Engineer: An aspartate on one strand of the target, an SCP-2 sterol transfer family protein from Micromonosporaceae, takes hydrogen bonds from two loops of our nanobody binder. Both chains are numbered sequentially, without an antibody scheme.

Target: MSEVTTRFFHSLGERAPELLPRRIHGTMRFDLQRGTEISYWFIAMRHGNMVVSQDQRDADCVVHVSEALFDRFTTGEANVISAMIRTECVLDGDIPLLMMFRRFFPAAPDAIDPRRMVRERQSR

Starting binder: DVQLVESGGGLVQPGGSLRLSCAASESISSKWSMAWYRQGPGEQRELVAVIFSNGIIKYADSVKGRFTISRDNAKNMVYLLMSNLRPEDTAVYYCNRHGHSPWGQGTQVTVSS

Backbone model:
């Protein structure tokens, strides 16, 4: 199991107050493929809180992706939407839930954050 | 809840063919990846084939070239066409959304002379 991946999931609870809108409720599961094995990460989101476990529980939205590619999402070296378009990962169920969850993935080091660009223009 | 009923199993000679069917009690939305699993005597359940919601198909190495998964969303059906069957394909076969529970009763496939 990747150290980067484990650190990412364990950080979600402390980051949720800043990034998870309080009205968002639902469950996600990431199915991370490594060879013939799958690691499961289950996330429950409720009232601005996130609870994470490694149980294979049913979820409203499931993301199927290799562990190697997921590591690159957590470092900003890859983008989950681009990977989905290239069919390198698959989304099942409630896709809008993933669109909200994207906030927890970092941008690439050189990438321009659209939200940052809007804020900068408005401050002028 | 989605209820899934497998059928089409039976006794077949080595080299034979069978087509398994999976009927859902509700519409299987194109939003969900579907899979066939199997469990042989005294073995853990293993993934056999997946048809992902984006249309990509994957097979276990042991069945590549012999099995074909397909789906018919209008009929709420998923199929597994099994060709050139071998004794080691003997198992109870299950259908489900990929990585989900609960499991149906399954359908027994027995490949024997």
């Amino acid at each position: 199991m990747s150290e980067v991946t484990t650190r990412f999931f364990h950080s979600l609870g402390e980051r949720a107050p800043e990034l998870l809108p309080r009205r968002i409720h639902g469950t996600m599961r990431f199915d991370l493929q490594r060879g013939t094995e799958i690691s499961y990460w289950f996330i429950a989101m409720r009232h601005g809180n996130m609870v994470v476990s490694q149980d294979q529980r049913d979820a409203d939205c499931v993301v199927h992706v290799s562990e190697a590619l997921f590591d690159r999402f957590t470092t900003g070296e890859a983008n989950v939407i681009s990977a989905m378009i290239r069919t390198e990962c698959v989304l099942d169920g409630d896709i809008p839930l993933l669109m909200m969850f994207r906030r927890f993935f970092p941008a690439a080091p050189d990438a321009i954050d659209p939200r940052r660009m809007v804020r900068e223009r408005q401050s002028r | 809840d989605v209820q899934l009923v497998e059928s089409g199993g039976g006794l077949v000679q080595p080299g034979g063919s069978l087509r398994l069917s999976c009927a859902a009690s509700e519409s299987i939305s194109s939003k969900w990846s579907m899979a066939w699993y199997r469990q042989g005597p005294g073995e853990q359940r293993e993934l056999v084939a997946v048809i992902f919601s984006n249309g990509i198909i994957k097979y276990a190495d042991s069945v590549k070239g012999r099995f074909t998964i397909s789906r018919d969303n209008a009929k709420n059906m998923v199929y597994l066409l099994m060709s050139n069957l071998r004794p080691e394909d003997t198992a109870v076969y299950y259908c489900n959304r990929h990585g989900h529970s609960p499991w149906g009763q399954g359908t027994q496939v027995t490949v024997s002379s």

Analyst: That is target Asp92, bonded to binder Ser33 in CDR1 and Ser53 in CDR2. CDR2 also covers target His64 and Val90, while CDR3 reaches Arg29, Gln56 and Asp58. All structures and binding effects here are computed, and none is measured.

Engineer: Edits are always in the binder, and the partners I name are on the target. Gly99 in CDR3 hydrogen-bonds through its backbone to Arg29 and Gln56. How does Gly99Ser affect the bound state?

Analyst: It is predicted to stabilise it, so this candidate becomes the parent sequence. The same backbone bonds remain, leaving the gain unexplained, though serine may make the loop less flexible.

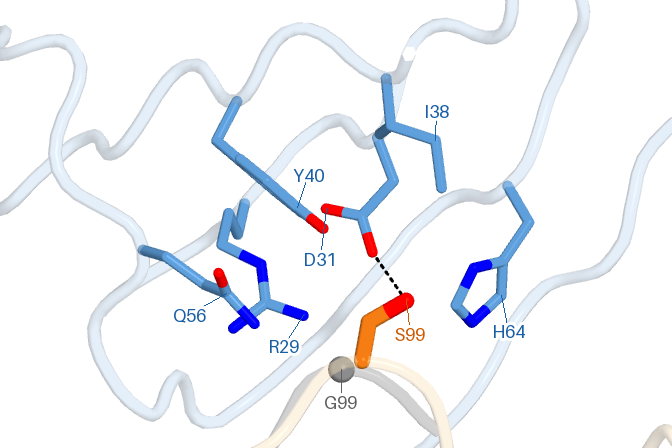
Gly99Ser near target Arg29, Asp31 and Gln56, with the old residue gray, the new one orange and the target's residues blue. Only one of the repeated predictions is pictured each time, with dashes for its possible hydrogen bonds; the text counts only contacts that most of the models share.

Engineer: Trp32 in CDR1 lies against Asp60, Val62, Asp92 and Gly93. Does Trp32Phe give the target a stronger partner?

Analyst: No, a far weaker one in the prediction, with no reliable bound arrangement. The smaller ring may cover too little surface in this sequence.

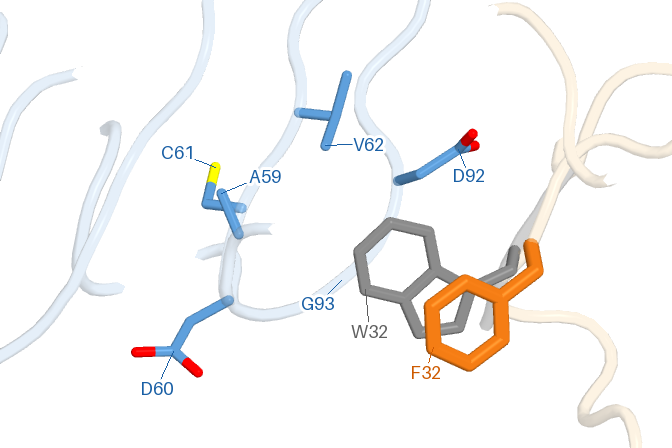
Trp32Phe beside target Asp60, Val62, Asp92 and Gly93.

Engineer: His100 in CDR3 rests on Asp58. Verdict on His100Ser?

Analyst: Detrimental, as modelled. Ser100 hydrogen-bonds to Asp58, and binder His98 gains a backbone bond to Arg29, but these apparently don't repay the loss of the ring's packing here.

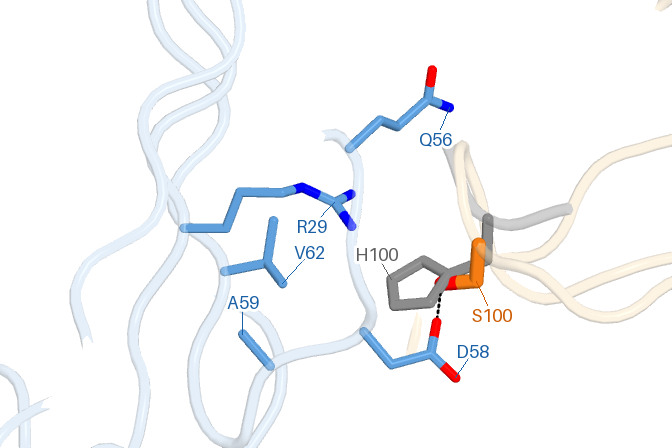
His100Ser beside target Arg29 and Asp58.

Engineer: Take Trp32Phe and His100Ser together with His98Tyr and Ser101Thr in CDR3. His98 leans on His64, and Ser101 now has no lasting contact. Would this candidate bind any differently?

Analyst: Yes, it is expected to bind more strongly, and all four edits enter the parent sequence. Phe32 touches Asp92 and Gly93, Tyr98 stays on His64, Ser100 bonds to Asp58, and Thr101 has no stable partner. Binder Arg97 now meets Asp58 too. Two of these edits hurt alone, so context matters: perhaps CDR3 settles differently, but no single edit can take the credit.

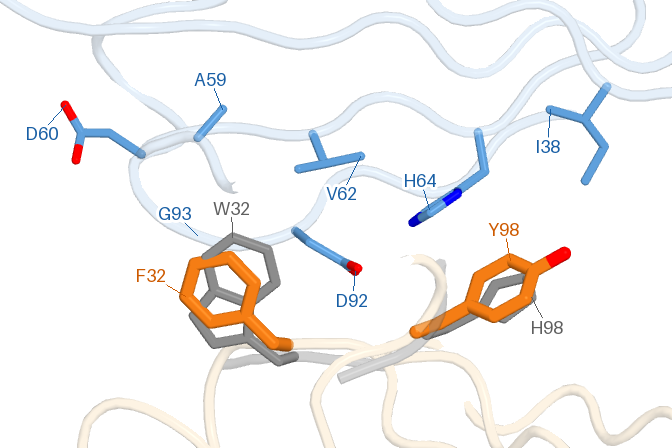
Trp32Phe and His98Tyr with target His64, Asp92 and Gly93.

Engineer: Lys31 in CDR1 makes a backbone-to-backbone hydrogen bond with Gly93. What does Lys31Thr do to the bound state?

Analyst: The prediction is that it destabilises it. The bond survives, so the contacts don't explain the loss. Lysine's positive charge may suit this aspartate-rich surface.

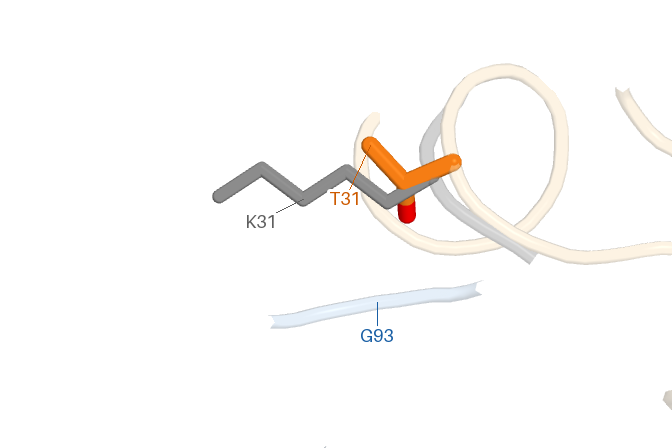
Lys31Thr beside target Gly93.

Engineer: Consider Phe32Pro, Ile56Leu, Ser99Thr and Ser100Asp. Phe32 covers Asp92 and Gly93, Ile56 in CDR2 grazes Thr87, and Ser100 bonds to Asp58. Ser99, besides its backbone bonds, now bonds to Asp31 and touches Tyr40. Is this a stronger partner?

Analyst: No, a much weaker one by computation, with no convincing placement. Asp100 would face another negative charge in Asp58, and proline could distort CDR1, though neither effect is isolated.

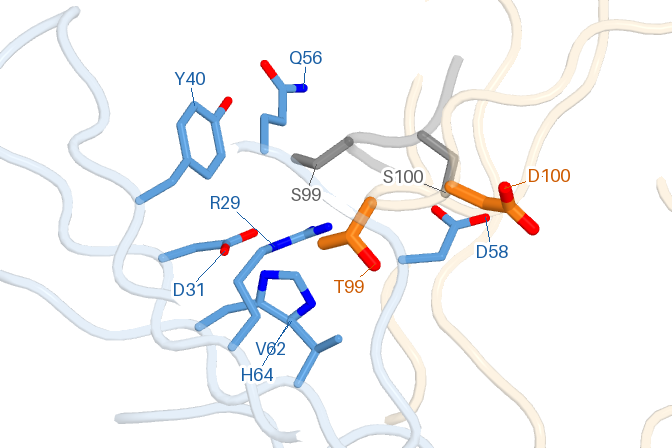
Ser99Thr and Ser100Asp overlaid on the parent sequence's pose, near target Asp31, Tyr40 and Asp58.

Engineer: What is the verdict on Lys31Thr, Phe52Tyr, Ile56Asn and Ser99Asn together? Phe52 in CDR2 sits on His64 and Val90, and the other three touch what they did before.

Analyst: Strongly detrimental in the model, which finds no dependable complex. Lys31Thr already carries a cost, and asparagine may crowd position 99, but the blame can't be divided.

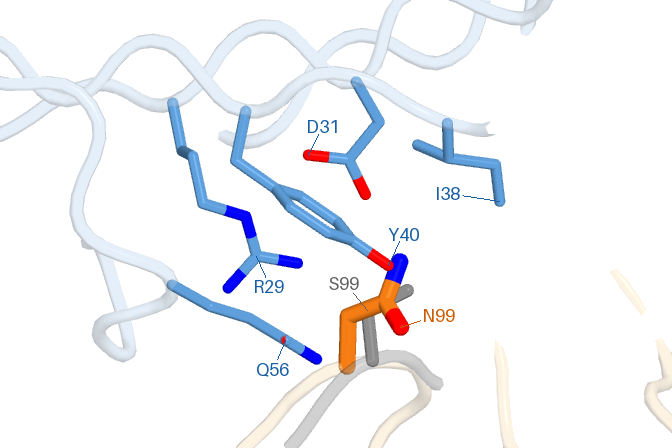
Ser99Asn overlaid on the parent sequence's pose, near target Arg29, Asp31 and Tyr40.

Engineer: Ser33 bonds to Asp92 by backbone and side chain, Asn54 in CDR2 touches Val90, Lys58 has no lasting partner, and Ser99 lies by Asp31 and Tyr40. Would Ser33Thr, Asn54Met, Lys58Ser and Ser99Lys change binding?

Analyst: Yes, predicted binding is far weaker, and the binder has no well-defined position. Lysine at 99 would bring bulk and a positive charge close to target Arg29, while threonine's extra methyl might disturb the bonds to Asp92. Either could contribute.

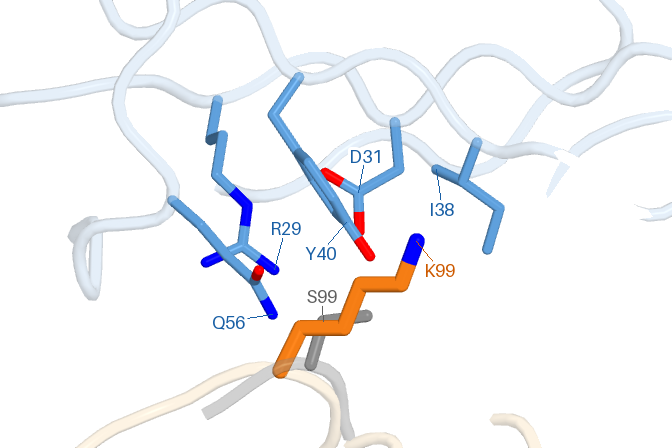
Ser99Lys overlaid on the parent sequence's pose, near target Arg29, Asp31 and Tyr40.

Engineer: How do Phe32Tyr, Ser33Leu, Ser53Lys and Ser100Thr affect the bound state? Phe32, Ser33 and Ser53 all meet Asp92, Ser53 also bonds to the Leu91 backbone, and Ser100 holds Asp58.

Analyst: They are computed to destabilise it greatly, leaving no trustworthy pose. Both serine hydroxyls at Asp92 give way to larger groups, a plausible cause, although the other edits may add to it.

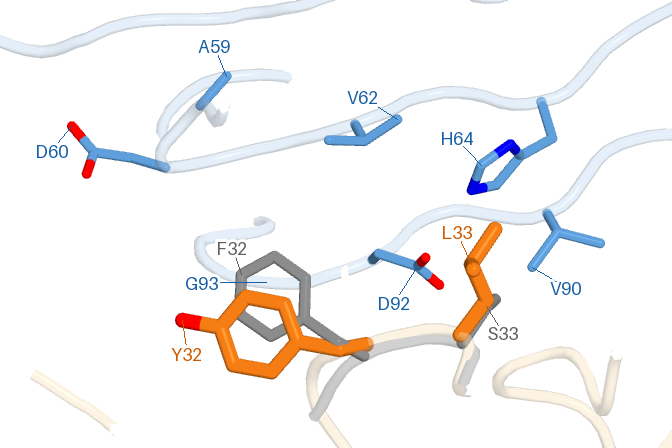
Ser33Leu and Phe32Tyr overlaid on the parent sequence's pose, near target Val90, Asp92 and Gly93.

Engineer: Binder Lys58 in CDR2 has no regular contact with the target. Does Lys58Asn make a stronger partner?

Analyst: No, an equivalent one as predicted, so the parent sequence keeps lysine. Asparagine finds no partner either, which suggests this position contributes little.

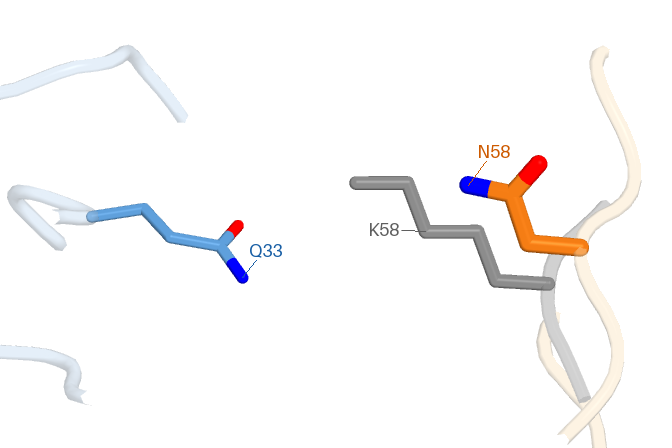
Lys58Asn near target Gln33.

Engineer: Binder Ser29 in CDR1 has no stable contact, while Ser99 meets Arg29, Gln56, Asp31 and Tyr40. Verdict on Ser29Val with Ser99Gly?

Analyst: Beneficial in the prediction, and both join the parent sequence. Gly99 keeps only the backbone bond to Gln56, but Tyr98 gains one to Arg29 and Thr101 now rests on Gln56. Val29 still has no steady partner. Glycine may let this version of CDR3 reseat, or valine may help shape CDR1. Since serine beat glycine earlier, neither is better at 99 as a rule.

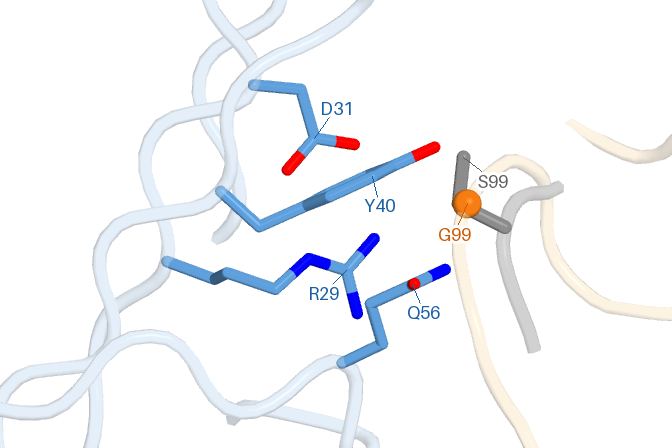
Ser99Gly among target Arg29, Asp31, Tyr40 and Gln56.

Engineer: Arg97 in CDR3 packs against Asp58, forms a salt bridge with it, and bonds to the Ala59 backbone. Would Arg97Asn alter binding?

Analyst: Yes, modelled binding is much weaker, with no credible docking. Asparagine is short and neutral, so it probably can't replace arginine's reach and charge. As a lone edit, this is good evidence that Arg97 is an anchor.

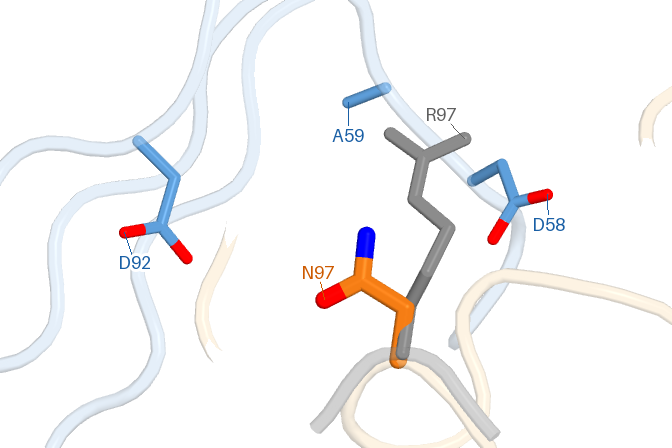
Arg97Asn overlaid on the parent sequence's pose, near target Asp58 and Ala59.

Engineer: Ser33 bonds to Asp92, and Tyr98 lies on His64 with its backbone bonded to Arg29. How does the bound state respond to Ser33Tyr and Tyr98Glu?

Analyst: It is predicted to be severely destabilised, and no clear pose emerges. Tyrosine may be too large beside Asp92, and glutamate trades a ring on His64 for a negative charge on an already acidic face. Their effects aren't separated.

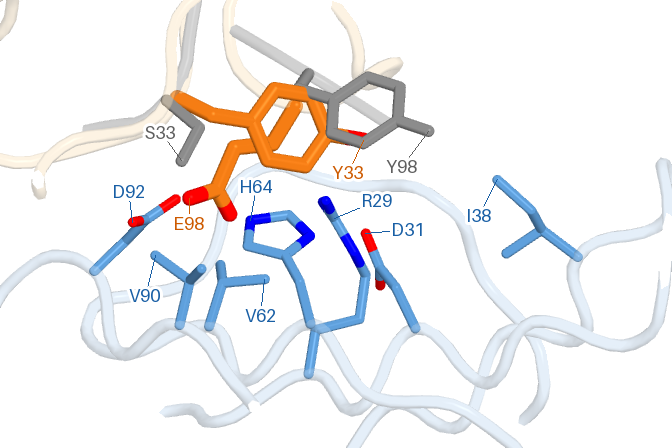
Ser33Tyr and Tyr98Glu overlaid on the parent sequence's pose, near target Arg29, His64 and Asp92.

Engineer: Lys31 bonds to Gly93, and Phe52 covers His64 and Val90. Do Lys31Thr and Phe52Tyr, just as a pair, make a stronger partner?

Analyst: No, a comparable one by computation, and the parent sequence stays. Both positions keep their contacts, and Tyr98 adds one with Ile38. Tyrosine preserves the ring and might offset a cost from threonine, or that cost may have faded in this parent sequence.

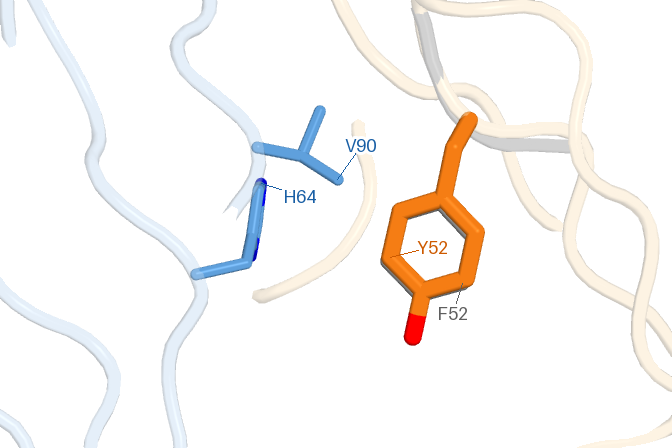
Phe52Tyr against target His64 and Val90.

Engineer: Verdict on Phe32Ser, Ser53Pro, Asn54Ile and Arg97Tyr? The old residues meet, in turn, Asp92 and Gly93, Leu91 and Asp92, Val90, and Asp58 and Ala59.

Analyst: Highly detrimental, as computed, with no secure placement. Losing Arg97 could be enough, given Arg97Asn, but the candidate also gives up a ring and a hydroxyl at Asp92.

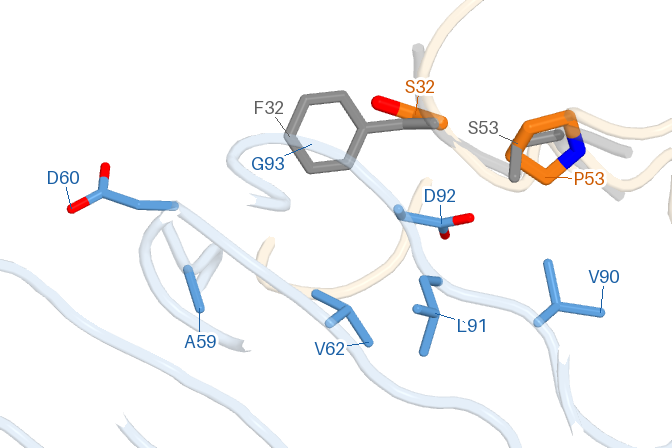
Phe32Ser and Ser53Pro overlaid on the parent sequence's pose, near target Leu91, Asp92 and Gly93.

Engineer: Phe52 and Tyr98 both touch His64, with Phe52 also on Val90 and Tyr98 bonded to Arg29. Would Phe52Arg with Tyr98His bind any differently?

Analyst: Yes, far more weakly in the prediction. His98 keeps both contacts, but Arg52 touches only Val90, and binder Asn54 loses its hold on Val90. A flexible, charged chain probably covers this patch less well than a ring, though histidine may share the blame.

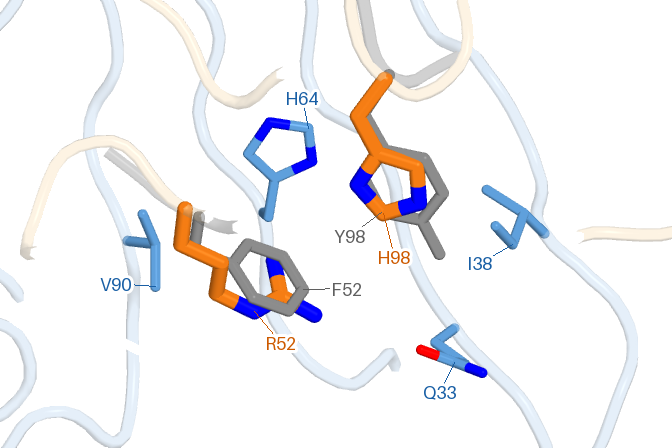
Tyr98His and Phe52Arg near target His64 and Val90.

Engineer: Which design comes out best overall?

Analyst: The parent sequence carrying Ser29Val, Trp32Phe, His98Tyr, His100Ser and Ser101Thr, with glycine restored at 99. It is predicted to bind far better than the start, and its interface is modelled with confidence.

Final binder: DVQLVESGGGLVQPGGSLRLSCAASESIVSKFSMAWYRQGPGEQRELVAVIFSNGIIKYADSVKGRFTISRDNAKNMVYLLMSNLRPEDTAVYYCNRYGSTPWGQGTQVTVSS

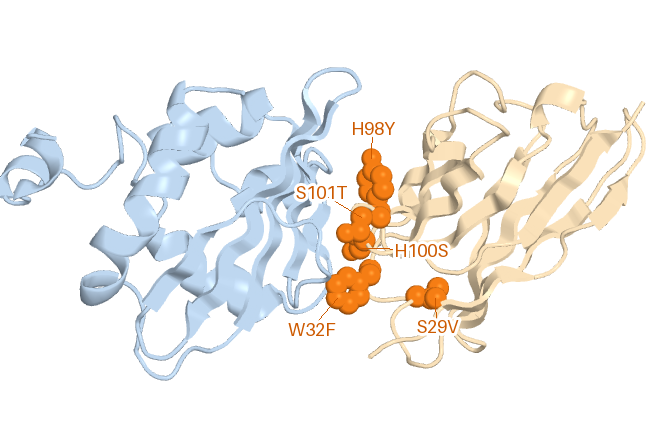
The whole final complex, with the target pale blue, the binder pale orange and the side chains that differ from the start as orange spheres.

Engineer: So what does this target want from a binder?

Analyst: The predictions favor meeting two target aspartates. Asp92 takes small hydroxyl side chains at binder positions 33 and 53, with an aromatic ring alongside at 32. Asp58 takes the long, positive Arg97, supported by Ser100. They also favor rings at 52 and 98 over His64, with Phe52 and Asn54 on Val90. Position 99 suits glycine or serine, depending on context, and the CDR3 backbone bonds to Arg29 and Gln56. Lysine is the safer choice at 31, while binder position 58 tolerates asparagine.

Above all, the predictions argue against losing Arg97. Less certainly, since these edits come in groups, they disfavor bulk at 33, 53 or 99, proline at 32 or 53, acidic side chains at 98 or 100, and arginine at 52. Phe32 and Ser100 are favored only in company, as each is predicted to weaken binding when introduced alone.